# Side-chain requirements of a minibinder against a tetratricopeptide repeat protein

The target is a tetratricopeptide repeat protein from Flavobacteriaceae, or possibly one domain of it, with the sequence: MKTKLTILFFALSSTLMVAQKKLADKFFENYAYIKATELYQEAVKKGDSSEHVLTRLGDCYYNNSKSKEAALWYGKAVNKYKNVNPEYLFKYIQTLRSLGNYEEADKWLAKF

The starting design is an 83-residue minibinder: MSREEKDRRMAELIVALMRKVIRKLRRLKREGKRAGKKKGKKKRKIRRKMRILFNYLQQLYSQLREVSPSAARRFLREILRVA

The site considered here is mostly helical. It includes the target's nonpolar P86, L89, F90, I93, L109 and A110, together with polar and charged residues such as E87, Q94, R97 and D106. Target loops contribute Y31, N85 and F112.

All structures and binding outcomes described here are computed, and none comes from an assay. Each trial mutates the template, meaning the best design so far, and is judged against it.

## Positions along the binder's first and second helices

Trial 1 places R48K in the binder, which is likely on par with the template. The exchange conserves a positive charge in helix 2. Neither design can be placed reliably on the target, so their contacts cannot be compared, and the starting design remains the template.

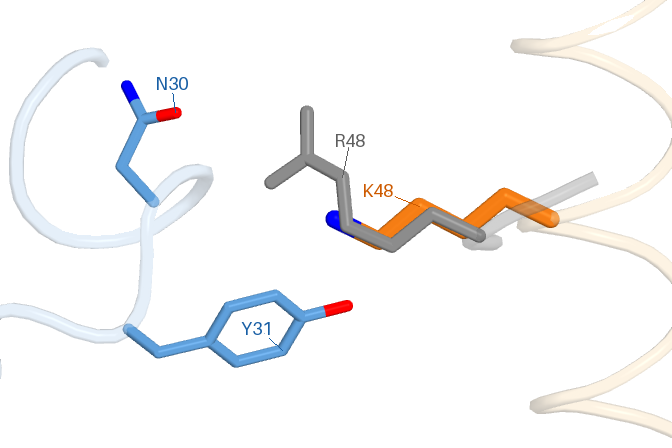
R48K near target N30 and Y31, with the old side chain in gray, the new one in orange and target residues in blue. In every panel, a dashed line is a polar contact in that particular model; some don't hold up in repeat predictions, and the text doesn't count them.

In trial 2, the binder bearing R9M/L13F is predicted to stick to the target less well than the template. Helix 1 loses a charge and acquires an aromatic ring, but the binding geometry is uncertain and this trial cannot separate the two effects.

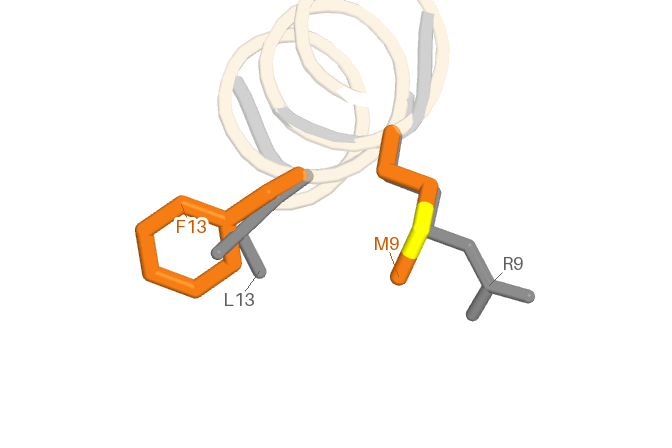
R9M/L13F, with the old binder laid onto the new pose.

K6N, in trial 3, leaves the modelled hold on the target looser. Asparagine removes a charge from helix 1 and generally suits a helix less well than lysine. Either could matter, although no dependable contacts support an explanation.

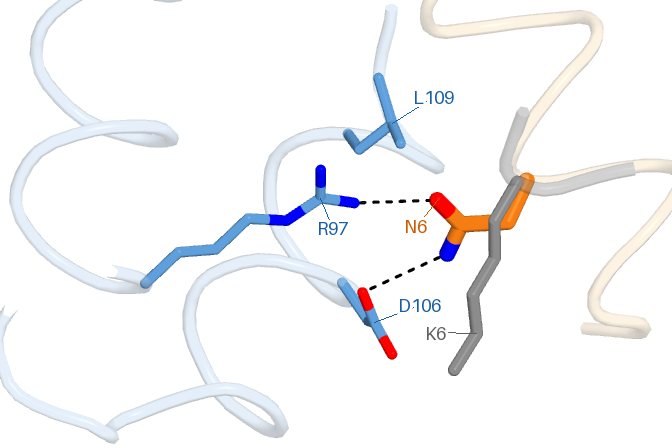
K6N with target R97, D106 and L109.

With the template as the baseline, Q63E in trial 4 keeps predicted affinity about level and is not retained. Glutamate adds a negative charge to helix 2 while preserving the shape of glutamine. The binder's placement stays unresolved.

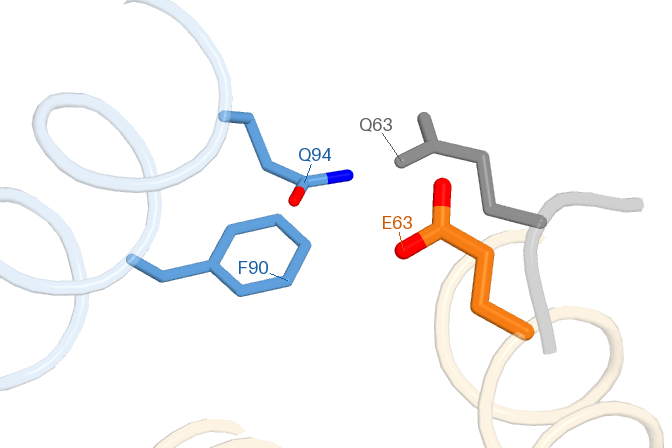
Q63E with target F90 and Q94.

With Q63R applied in trial 5, binding is expected to be reduced. Since glutamate is tolerated here, the length or positive charge of arginine may be the difficulty, an inference made without a trustworthy model of the complex.

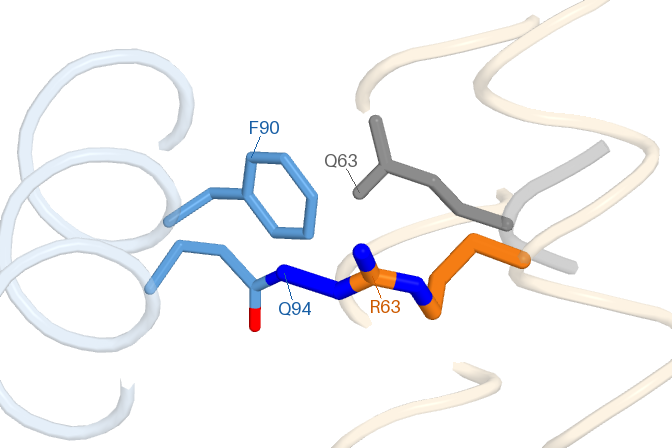
Q63R with target F90 and Q94.

The M10F variant of trial 6 loses predicted affinity. This helix 1 position stays hydrophobic, but a rigid ring may be harder to accommodate than flexible methionine. Contacts are uncertain for both residues.

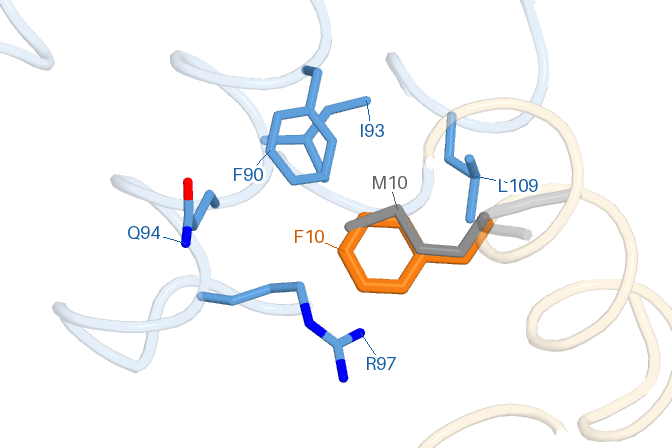
M10F with target F90, I93, Q94, R97 and L109.

Trial 7 introduces M1R/L13D, giving what is predicted to be a poorer binder. Two nonpolar residues become charged, one in the N-terminal loop and one in helix 1. Aspartate is a poor helix former, but its effect is not isolated, and no reliable interface emerges.

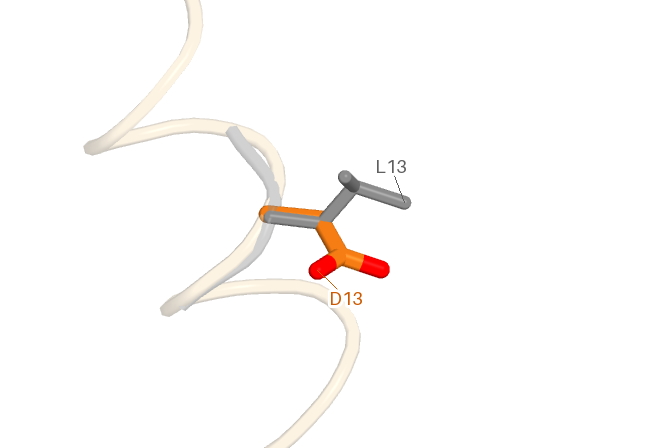
L13D, with the old binder laid onto the new pose.

In trial 8, the binder bearing I14L is modelled to stick about as well as the template, and the mutation is set aside. It moves a side-chain branch in helix 1 while conserving size and hydrophobicity, and it leaves the binding geometry in doubt.

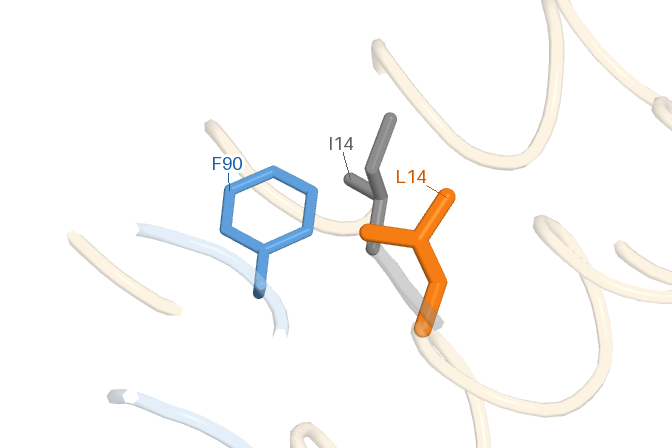
I14L beside target F90.

E12P, in trial 9, loosens the predicted hold on the target. Proline lacks the amide hydrogen needed for helical hydrogen bonding and may distort helix 1, though the modelled complex is too uncertain to confirm this.

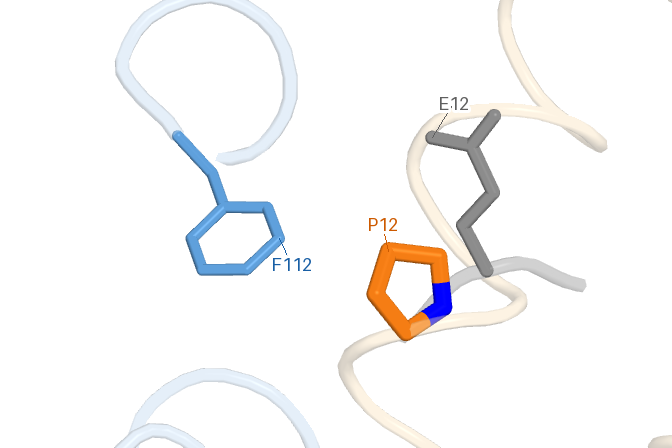
E12P beside target F112.

Relative to the template, L13F alone lowers computed affinity in trial 10. The ring is therefore unfavorable by itself and could account for the result of trial 2. Its bulk is a possible cause, but there are no firm contacts to consult.

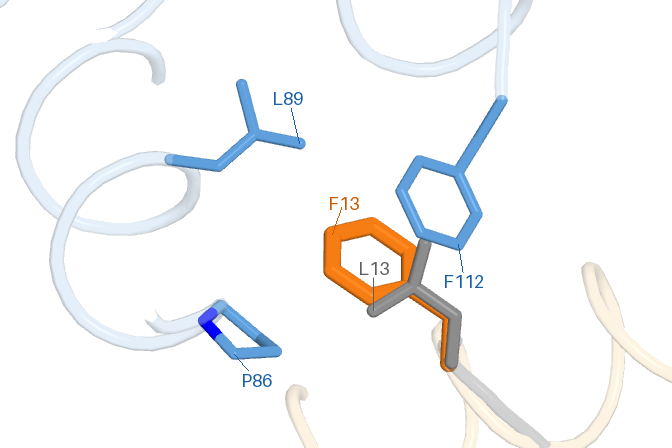
L13F with target P86, L89 and F112, the old binder laid onto the new pose.

With M1E/L13F applied in trial 11, predicted binding is reduced, and the binder again has no settled position. An acidic first residue apparently does not offset the phenylalanine. The template is still the starting design.

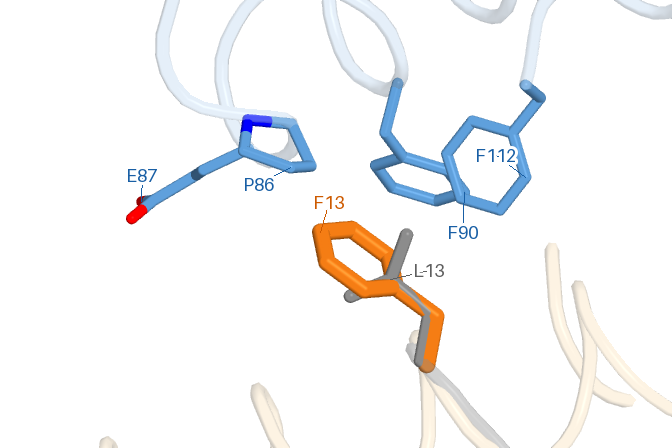
L13F with target P86, E87, F90 and F112, the old binder laid onto the new pose.

## Helix 1 and the target surface around N85 and P86

The K20Q/R26Y variant of trial 12 shows a large gain in predicted affinity and becomes the template. The binder, previously without a reliable placement, now adopts a defined one. Its Q20 forms a hydrogen bond with target N85, a pairing that suits two amides, each able to donate and accept. Binder Y26 makes no consistent contact with the target.

It is tempting to credit Q20, but neither mutation is tested alone. Both remove a positive charge from helix 1 of a very basic protein, and Y26 could act indirectly through the binder's own fold.

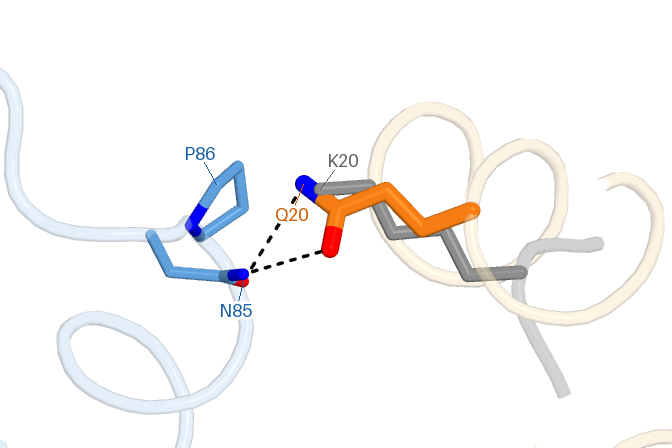
K20Q with target N85 and P86.

Trial 13 places A16V in the binder, which is predicted to bind better and becomes the template. Alanine only grazes target P86 and F112, whereas valine rests against P86, presumably because its additional methyl groups reach the nonpolar proline ring. Elsewhere, binder Q63 gains a hydrogen bond to target Q94, while that between binder Q20 and target N85 disappears. The latter bond thus seems dispensable for a defined interface.

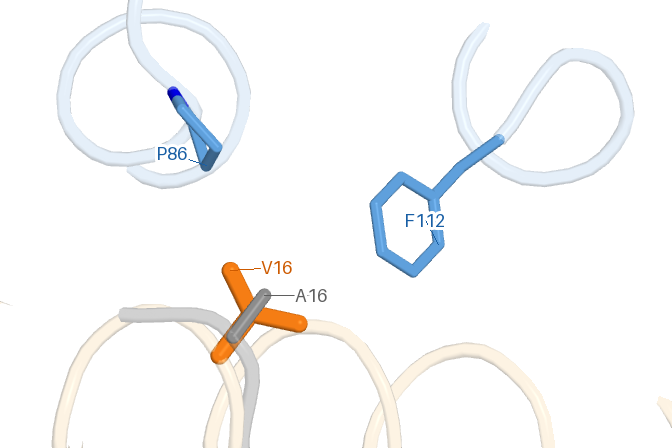
A16V with target P86 and F112.

## Helix 1 and the hydrophobic patch around target F90

In trial 14, the binder bearing R9Y/L13Y is predicted to stick far worse than the template. Beforehand, binder R9 lies against target L109 and A110 and hydrogen bonds to the A110 backbone, while binder L13 sits among target P86, F90 and F112. With the two tyrosines, the binder can no longer be positioned reliably. Crowding at position 13 would agree with the phenylalanine result, but removal of the arginine may also contribute.

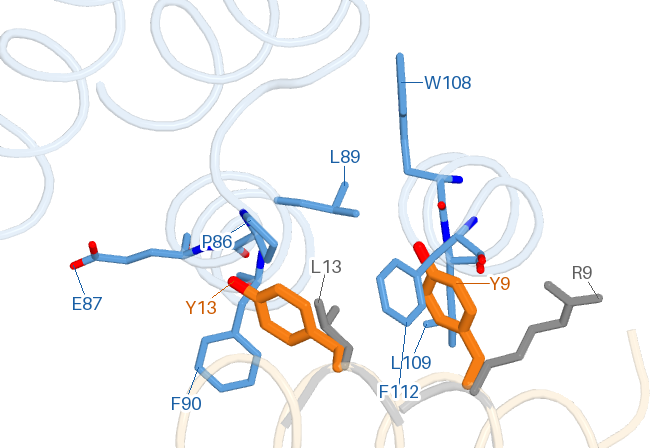
R9Y/L13Y laid onto the earlier design's pose, with target residues including P86, F90, L109 and F112.

L13I, in trial 15, leaves the computed hold looser. Isoleucine keeps the contacts with target F90 and F112 but gives up P86. Helix 2 also loses the contact of L60 with target F90 and the hydrogen bond of Q63 with target Q94, and a new contact between binder K6 and target L109 does not compensate. Because leucine and isoleucine are isomers, the result suggests that shape matters here as well as hydrophobicity.

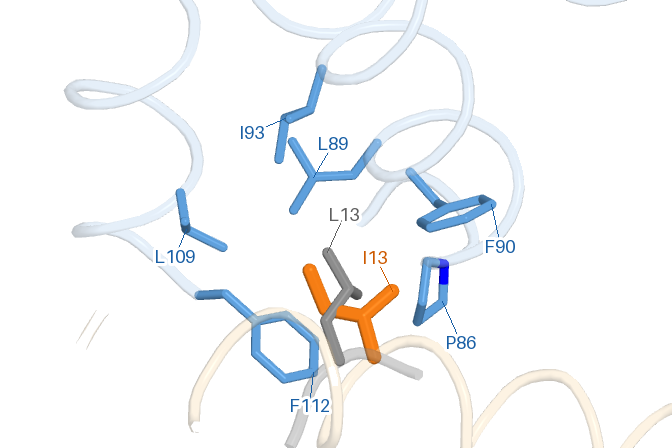
L13I with target P86, L89, F90, I93, L109 and F112.

With the template as the baseline, L17V raises predicted affinity in trial 16 and is carried forward. Valine touches target E87 and F90 just as leucine does, so the local contacts do not explain the gain. However, the hydrogen bond from binder Q20 to target N85 returns. The shorter side chain may let this stretch of helix 1 settle more favorably against the target.

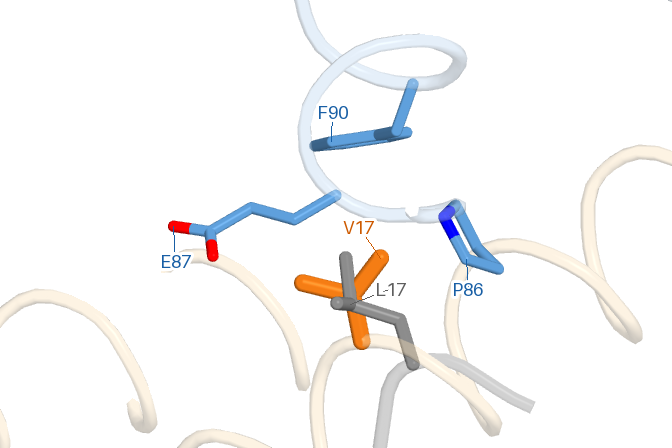
L17V with target P86, E87 and F90.

With L13A applied in trial 17, binding is expected to be reduced. Alanine, like isoleucine, retains target F90 and F112 but loses P86. Binder M10 also parts from target F90, while binder M1 gains a contact with target D106. Taken together, the variants at position 13 suggest that leucine spans this patch in a way that smaller, differently branched or aromatic side chains do not.

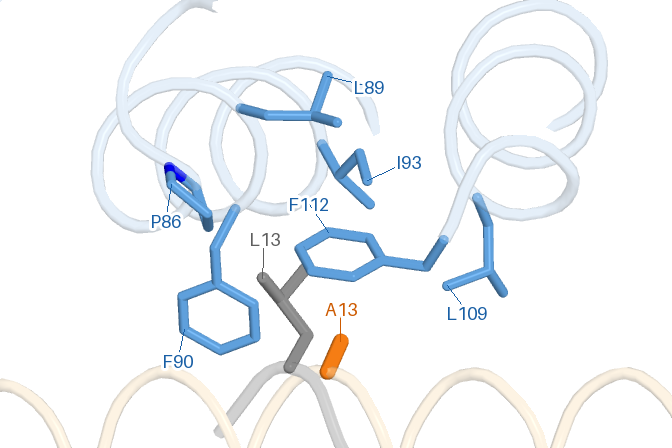
L13A with target P86, L89, F90, I93, L109 and F112.

## The binder residues facing target A110 and Y31

The R9K/R48K variant of trial 18 roughly keeps its predicted affinity, and the template is unchanged. Binder K9 reproduces the arginine's contacts with target L109 and A110, including the hydrogen bond to the A110 backbone. Binder K48 lies against target Y31, as R48 does. A long aliphatic stem ending in a positive group appears sufficient at both positions.

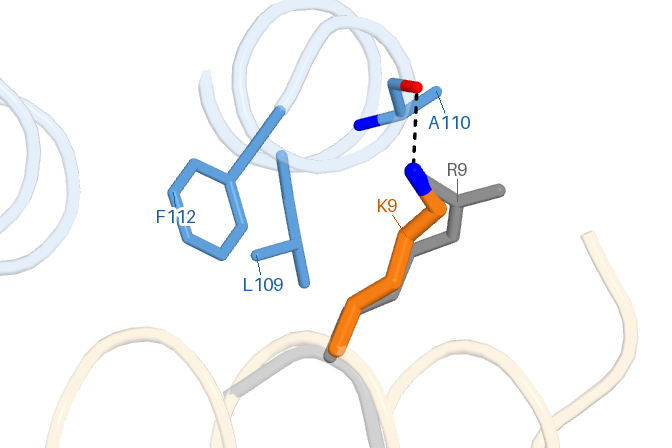
R9K with target L109, A110 and F112.

## The interface as a whole

The best design overall carries A16V/L17V/K20Q/R26Y. It is predicted to bind far better than the starting design, through an interface that is modelled with confidence.

Its sequence is: MSREEKDRRMAELIVVVMRQVIRKLYRLKREGKRAGKKKGKKKRKIRRKMRILFNYLQQLYSQLREVSPSAARRFLREILRVA

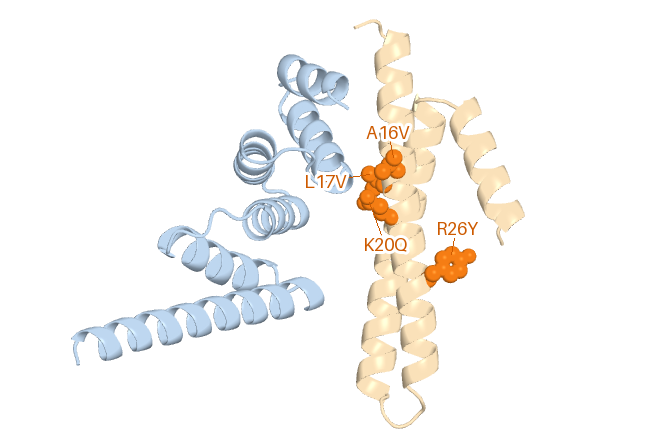
The whole final complex, with the target in pale blue, the binder in pale orange and the side chains that differ from the start as orange spheres.

The predictions favor a binder that presents a nonpolar, largely aliphatic face to target P86, F90 and F112. Binder M10, L13, I14 and V17 in helix 1, with L60 in helix 2, all converge on target F90. Leucine is preferred at position 13 over every alternative tried. Valine is favored over alanine at position 16, where it meets target P86, and over leucine at position 17, so side-chain size has to be matched to each position.

Around this core, the favored design uses glutamines at positions 20 and 63 to hydrogen bond with target N85 and Q94, and lysines at positions 6 and 24 to form salt bridges with target D106 and E87. The benefit of Q20 is predicted only in combination with Y26, and K24 is never varied. Positions 9 and 48, facing target A110 and Y31 respectively, accept either arginine or lysine.

The predictions disfavor phenylalanine, isoleucine and alanine at position 13, as well as the combinations that put tyrosine or aspartate there. They also argue against asparagine at 6, phenylalanine at 10, proline at 12 and arginine at 63, although these four results come from the starting design, whose placement on the target is uncertain.